The target was a UbiC transcription regulator-associated domain-containing protein from Brucella intermedia.

Target sequence: MRRRLGLPEGEILVHMRAVHYGNGQPFQLEDRWVNLRASPELEKADFWQLNANEWLVRNAPYLRADLTFSAENANRRDARLLQTEPGQALLIMHRTTWNALGPITTARVAFQPGHLVSTEKAANRG

Starting nanobody, numbered sequentially along the chain: QVQLQESGGGLVQAGGSLRLSCAASGRTVIPLLMGWFRQAPGKEREFVTAIRVSGRPTNYADSVKGRFTISRDNAKNTAYLQMNSLKPEDTAVYYCAGLNTVSVGTDENWDYWGQGTQVTVSS

Computed backbone of the complex, before any changes:
């Protein structure tokens, strides 16, 4: 992870996982690294008690965001935490945000099997 | 795999002090929470206290409030439990625990556990 992000060896990272439930079922597994020194607010935050991405977007402004979607077969941890079978096809999203000091956070998000991500192109209004 | 190693346990007289340490493997990837639990003979394991990445303690068990203080050094990936004014009732095996996985709206399951260190307080 550190080399992938180009971080100095001494930067302290917080590694967290969050499982999000809807209607009593897990629908999203988030695996996230946060660089504590990327913003002063991060050292005081309890961002893991809420939706970490929402907190980070509001409180750690970024200059750049990279977003990648891919498909992966569920590994054993994915399967256990999403309550599904190993080998199931999962939609995976990787998101990394950066500020002037460097990377702020990077996350792998695994969605439950059958999850859809859709966009609808709204017609021009008027 | 993160490993937790406790140290600092031992025998102490009532009214005395001990400082427990819990070192987590790796220096630069740290847990969201580090905490202490204890188990006296014949009793269930009980929560003592925990500390956030920010250095803010969570709660202290009522039986230890005002006597125990938790701290952490993120650069050393280590948590400390300063135990003052020790009582015979504090006699237990003390376990360090670490948490990285959060479930929204459910009880937390601690991800890592140390092997424990014995604290014995004599009258």
């Amino acid at each position: 992870m550190r080399r992938r992000l180009g971080l100095p060896e001494g930067e302290i990272l917080v590694h967290m996982r969050a499982v999000h439930y809807g209607n009593g079922q897990p629908f999203q597994l988030e695996d996230r690294w946060v660089n504590l020194r990327a913003s002063p607010e991060l050292e005081k935050a309890d961002f893991w008690q809420l939706n970490a991405n929402e907190w980070l977007v509001r409180n750690a402004p970024y200059l750049r965001a990279d977003l990648t979607f891919s498909a992966e077969n569920a590994n054993r941890r994915d399967a256990r935490l999403l309550q599904t079978e190993p080998g199931q096809a999962l939609l995976i999203m990787h998101r990394t945000t950066w500020n002037a000091l460097g990377p702020i956070t990077t996350a792998r998000v695994a969605f439950q099997p059958g999850h859809l991500v859709s966009t609808e192109k709204a017609a021009n209004r008027g | 795999q993160v490993q937790l190693q406790e140290s600092g346990g031992g025998l102490v007289q009532a009214g005395g002090s001990l400082r427990l340490s819990c070192a987590a493997s790796g220096r630069t990837v740290i847990p969201l929470l580090m905490g202490w639990f204890r188990q006296a003979p014949g009793k269930e394991r009980e929560f003592v206290t925990a500390i956030r990445v920010s250095g803010r303690p969570t709660n202290y068990a009522d039986s230890v409030k005002g006597r125990f203080t938790i701290s952490r050094d993120n650069a050393k990936n280590t948590a400390y439990l300063q135990m003052n004014s020790l009582k015979p009732e504090d006699t237990a095996v003390y376990y360090c625990a670490g948490l990285n996985t959060v479930s929204v709206g459910t009880d937390e399951n601690w991800d890592y556990w140390g092997q424990g260190t014995q604290v014995t307080v004599s009258s």

All structures and changes in binding described here were computed, and none was checked by experiment.

The first variant changed R to D at position 52 in the binder's CDR2. The arginine had formed a salt bridge with target D46 and rested against target W48. The edit was predicted to diminish binding, so the starting design stayed. No reliable pose emerged, but the likely cost was replacing an attraction to D46 with repulsion between like charges.

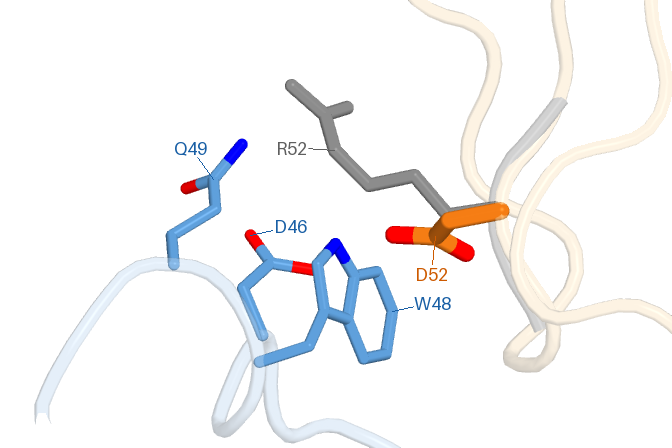
R to D at position 52, laid onto the earlier design's pose, with the old side chain gray, the new one orange and target D46, W48 and Q49 blue. Only one of the repeated predictions is pictured each time, with dashes for its possible hydrogen bonds; the text counts only contacts that most of the models share.

In CDR3, V to R at position 102 replaced a valine that touched target W48 and made backbone hydrogen bonds with target R17 and V19. This variant ranked higher and became the best design so far. Arginine kept those contacts, packed against target A18 and hydrogen-bonded to the backbone of target F47, W48 and L50. Elsewhere, binder I30 and N100 gained hydrogen bonds to target H15, while binder V104 lost its bond to V19. The benefit may have come from the loops settling differently without the branched valine, as much as from arginine's own bonds.

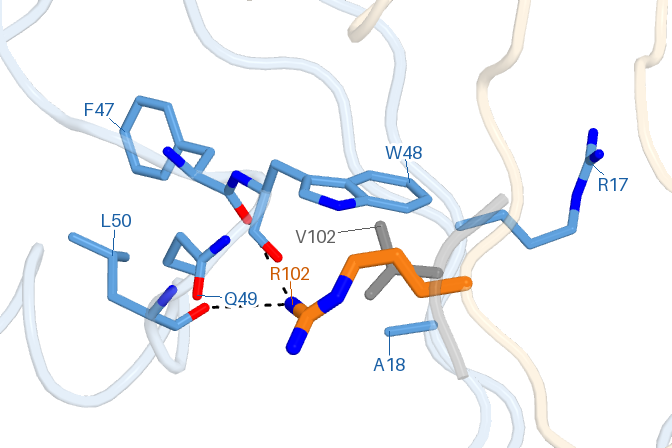
V to R at position 102, with target R17, A18, F47, W48 and L50.

The next edit was S to R at position 54, where the CDR2 serine only grazed target E43, K44 and A45. It was expected to hurt badly and was dropped. The variant could not be placed with confidence, so contacts offered no explanation. A long, positive side chain may have been crowded there or repelled by K44.

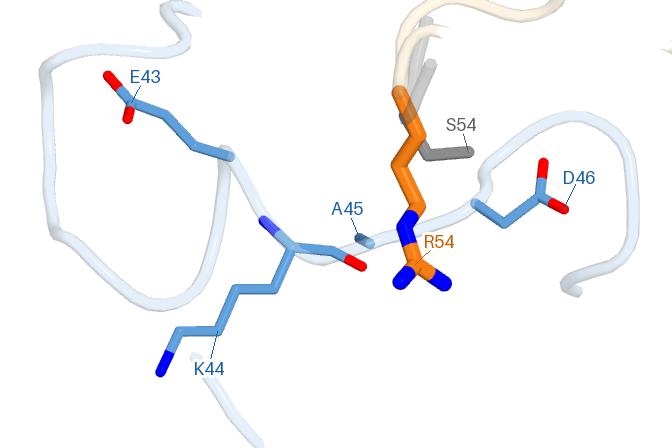
S to R at position 54, beside target E43, K44, A45 and D46.

One variant combined L to F at position 32 in CDR1 with L to G at position 99 and N to L at position 100 in CDR3. Binder L32 had contacted target M16, F47 and W48, and binder L99 had also touched W48. Binder N100 had hydrogen-bonded to target H15 and, through its backbone, to target R17. Together the edits were predicted to boost binding, and all were carried forward.

The new F32 packed against M16 and W48 and made a backbone hydrogen bond with H15. L100 kept the backbone bond to R17 and lay along target H15, M16 and R17, while G99 had no lasting contact. Better nonpolar coverage of this target strand plausibly outweighed the hydrogen bonds lost by binder T28, N100 and T101, although no single edit could be credited.

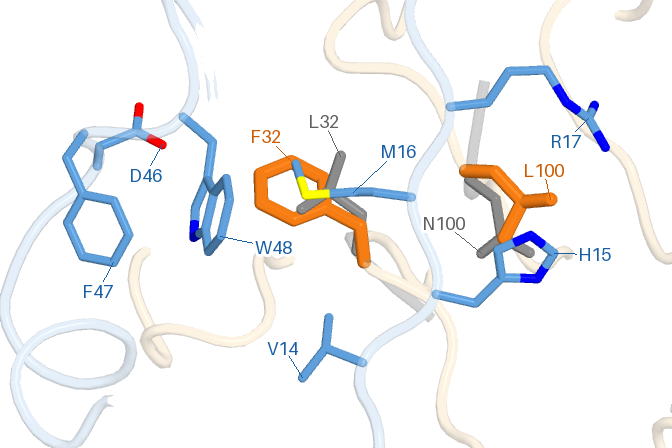
L to F at position 32 and N to L at position 100, with target V14 to R17 and D46 to W48.

N to D at position 109 altered a CDR3 residue that had no consistent contact with the target. The ranking was essentially unchanged, and the edit was not kept. Aspartate also stayed clear of the target, which probably explained why the added charge mattered so little.

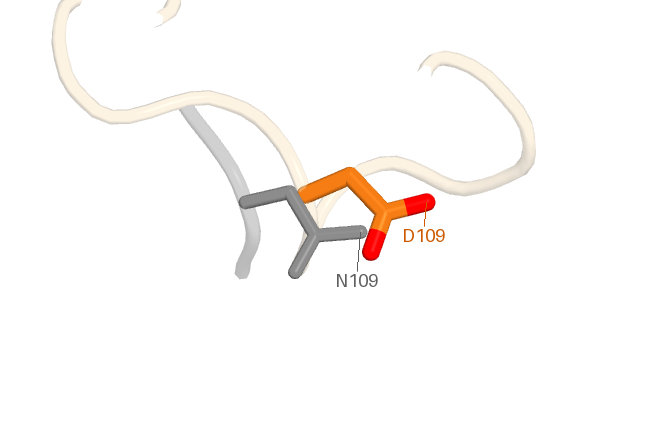
N to D at position 109, with no target residue near enough to draw.

In CDR1, R to Y at position 27 replaced an arginine that only brushed target I12. The variant ranked lower than the best design so far. Tyrosine found no stable partner, binder R52 stopped packing against target D46, and binder R102 lost its hydrogen bond to the backbone of target W48. These losses in other loops suggested an indirect effect on how the nanobody sat.

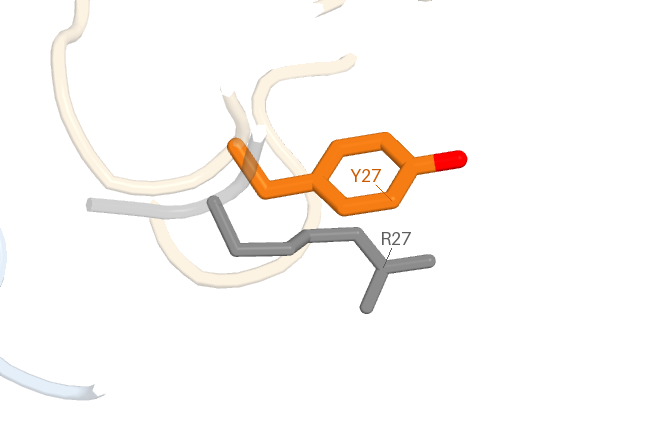
R to Y at position 27, with no target residue within drawing range.

R to A at position 102 removed a side chain that lay against target W48 and hydrogen-bonded to its backbone. Predicted binding stayed about the same, and arginine was retained. Alanine still touched W48. Arginine's charge and hydrogen bond therefore seemed dispensable in this background, which fitted the idea that the earlier gain owed something to losing valine.

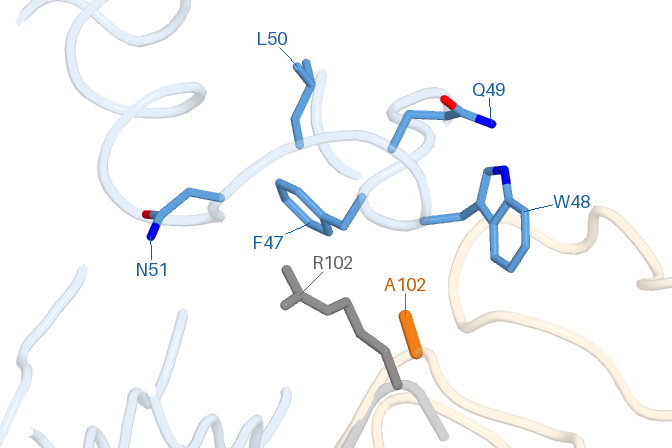
R to A at position 102, near target F47, W48, Q49, L50 and N51.

The CDR1 edit V to L at position 29 lengthened a side chain that rested on target L13. It was predicted to diminish binding and was set aside. Leucine still contacted L13, and neighboring binder T28 even gained hydrogen bonds to target R2 and packing against target G10. The contacts did not explain the result.

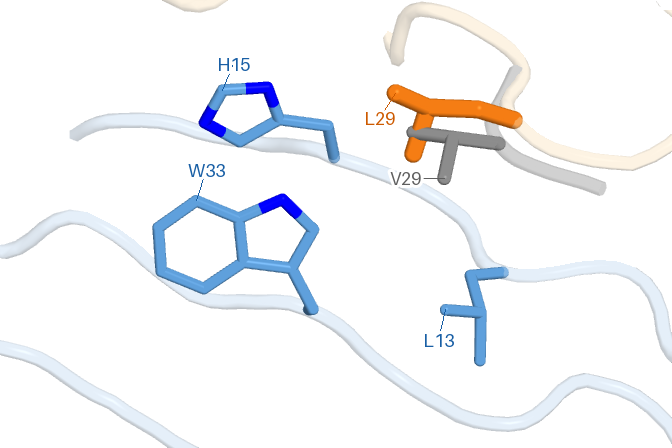
V to L at position 29, with target L13, H15 and W33.

Also in CDR1, L to V at position 33 shortened a residue that had touched target W48 in the starting design but no longer did so consistently. This edit was expected to help, and it joined the best design so far. Valine restored the contact with W48, and binder V29 gained packing against target W33, although binder R52 lost its packing against target D46. The more compact side chain may have let CDR1 fit the surface more closely.

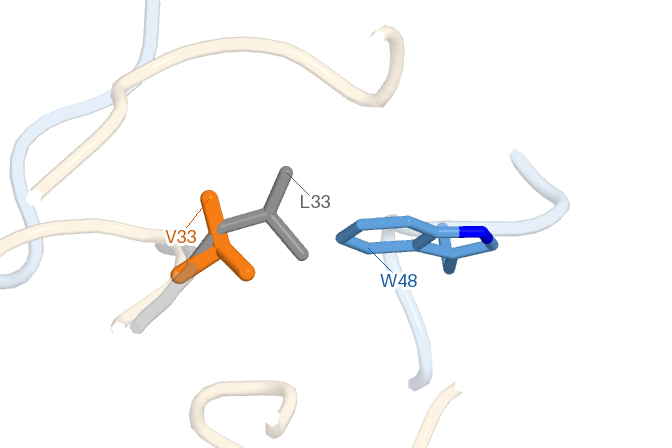
L to V at position 33, beside target W48.

Y to V at position 112 replaced a CDR3 tyrosine that made only glancing contact with target H15. The variant ranked far lower and was discarded. It gave no trustworthy pose, and so faint a contact could hardly account for the drop. The tyrosine may instead have supported the shape of CDR3.

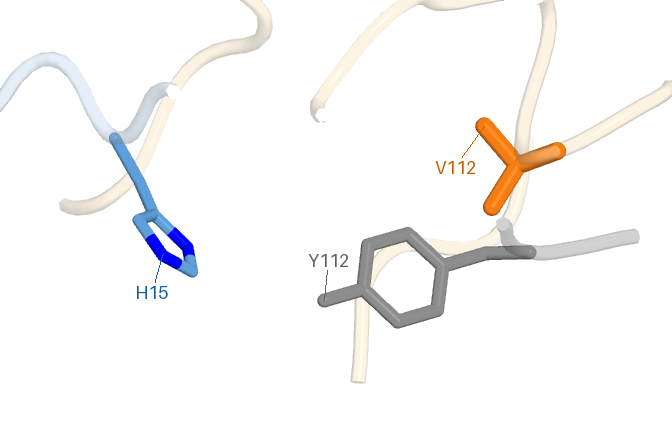
Y to V at position 112, near target H15.

R to D at position 52 was then tried again, now on the best design so far, where the arginine still paired with target D46 and leaned on target W48. This time it was predicted to diminish binding sharply, and arginine stayed. Aspartate made no salt bridge and scarcely reached W48. Binder V33 and T58 also lost W48, and binder V29 lost target W33. Reversing the charge beside D46 apparently loosened the surrounding nonpolar contacts as well.

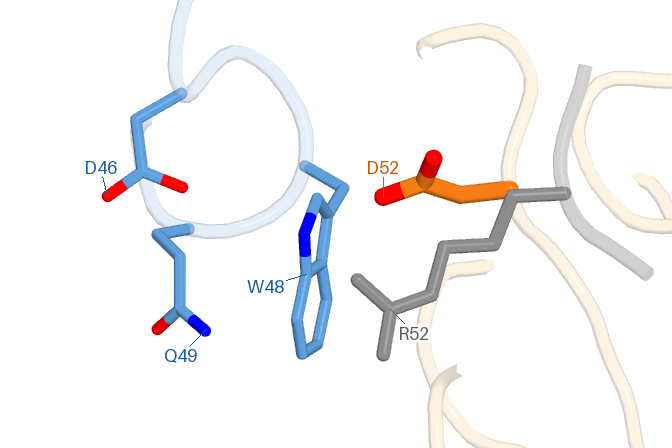
R to D at position 52, with target D46, W48 and Q49.

T to R at position 106 placed a positive charge at a CDR3 site with no persistent target contact. The edit was expected to hurt and was not adopted. Arginine made no lasting contact either, and binder V29 no longer packed against target W33. An indirect shift in the pose was possible, but the contacts left the cause unclear.

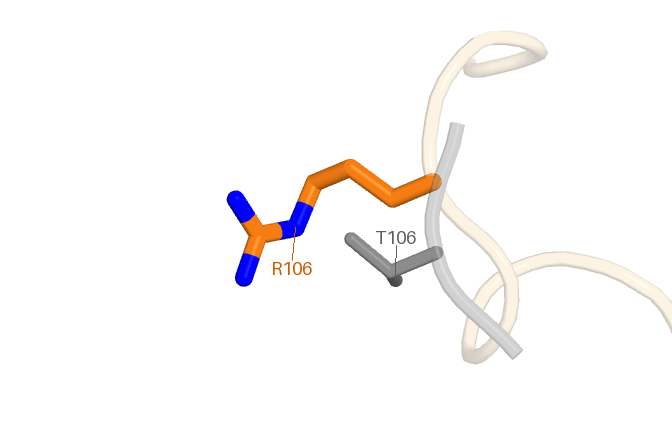
T to R at position 106, with no target residue close enough to show.

Another variant joined V to I at position 29 in CDR1 with V to L at position 53 and R to H at position 56 in CDR2. Binder V29 had touched target W33, binder V53 had touched target V14, and binder R56 had formed a salt bridge with target D46. The combination ranked far lower, and none of it was kept. No dependable pose was obtained. Histidine, being shorter and mostly neutral, would probably pair poorly with D46, but either of the enlarged nonpolar side chains could also have contributed.

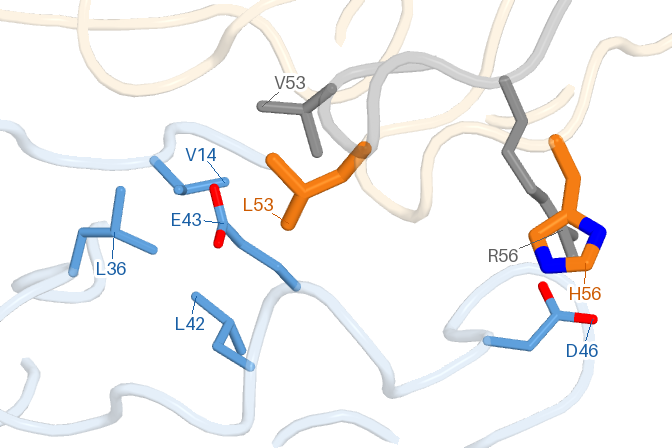
V to L at position 53 and R to H at position 56, with target V14, L36, L42, E43 and D46.

F to Q at position 32 exchanged a CDR1 ring that sat among target V14, M16, F47 and W48, at a residue whose backbone bonded to target H15. The edit was expected to hurt severely, so phenylalanine remained. Glutamine kept most of those contacts and added a hydrogen bond to the backbone of F47, while binder R102 regained backbone bonds with target R17 and V19. However, the contact with V14 disappeared, as did packing by binder V29 on target W33 and binder V104 on W48. The patch seemed to prefer a large nonpolar group, with the extra hydrogen bonds failing to repay the cost of burying an amide.

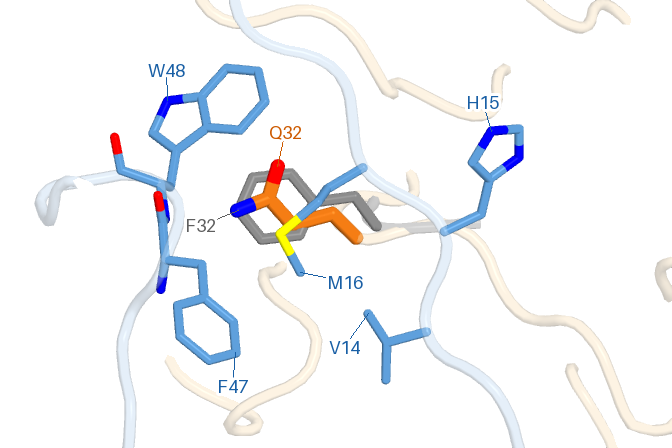
F to Q at position 32, among target V14, H15, M16, F47 and W48.

Y to N at position 112 put a small polar residue in place of the tyrosine that skimmed target H15. It was predicted to diminish binding greatly and was rejected. Asparagine had no regular target contact, binder R56 lost its salt bridge with target D46, and binder V29 came away from target W33. Since neither valine nor asparagine could stand in for it, the tyrosine probably helped hold the binding loops in position.

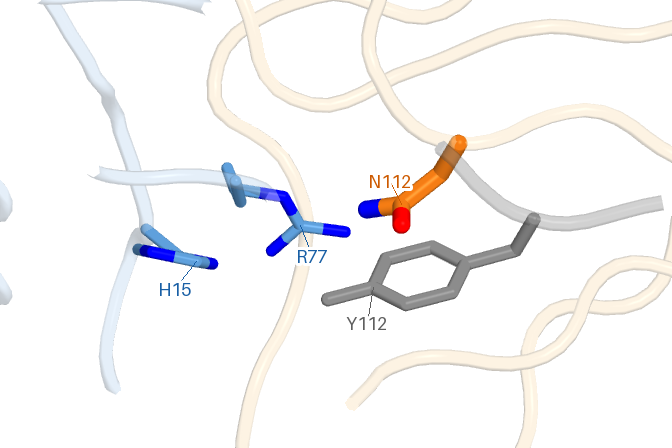
Y to N at position 112, with target H15 and R77.

In CDR2, R to D at position 56 reversed the charge of a residue salt-bridged to target D46. This variant ranked far lower than the best design so far. Aspartate held no stable contact, and packing was lost between binder T28 and target R2, binder V29 and target W33, and binder T58 and target W48. As at position 52, an acid near D46 probably unsettled the wider interface.

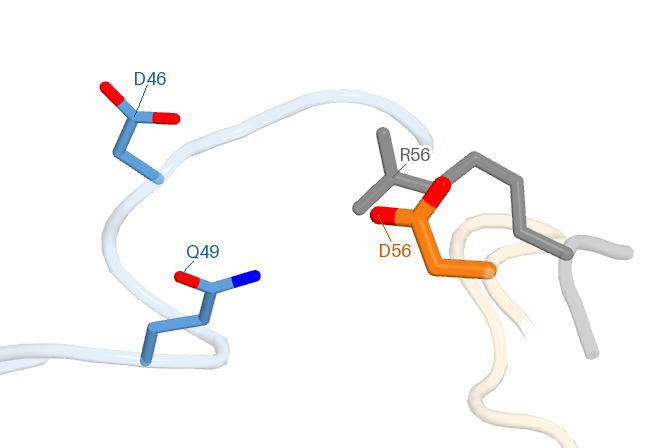
R to D at position 56, near target D46 and Q49.

The best design overall carried L to F at position 32, L to V at position 33, L to G at position 99, N to L at position 100 and V to R at position 102. It ranked far higher than the starting nanobody, and its interface was predicted with moderate confidence.

Final sequence: QVQLQESGGGLVQAGGSLRLSCAASGRTVIPFVMGWFRQAPGKEREFVTAIRVSGRPTNYADSVKGRFTISRDNAKNTAYLQMNSLKPEDTAVYYCAGGLTRSVGTDENWDYWGQGTQVTVSS

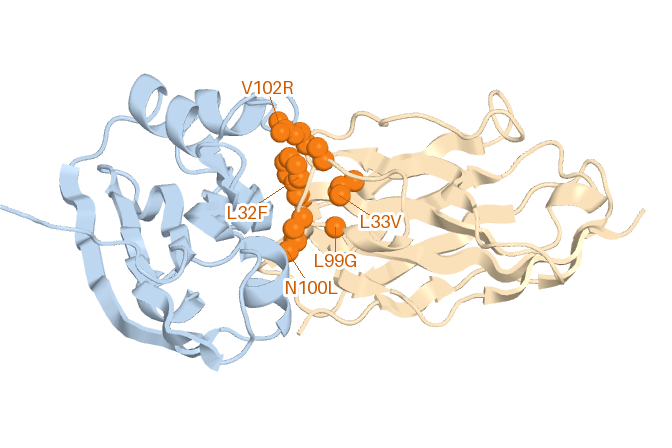
The whole final complex, with the target pale blue, the binder pale orange and the side chains that differ from the start as orange spheres.

Overall, the predictions favored a binder that followed the target strand from L13 to R17 with backbone hydrogen bonds, supplied by binder positions 28, 30, 32 and 100, and covered it with nonpolar side chains such as I30, F32 and L100. Position 32 called for a large hydrophobic residue reaching from that strand to target F47 and W48. Around W48, a compact valine was preferred to leucine at binder position 33, while position 102 accepted arginine or alanine. The edits at positions 99 and 100 were supported only as part of a group.

The predictions also favored arginines at binder positions 52 and 56 to pair with target D46, valine at position 29, and tyrosine at position 112 despite its marginal contact. They argued against acids facing D46, a polar amide at position 32, smaller residues at position 112, arginine at position 54 or 106, and tyrosine at position 27. Extra hydrogen bonds alone were a poor guide to predicted binding, especially when they came at the expense of nonpolar packing.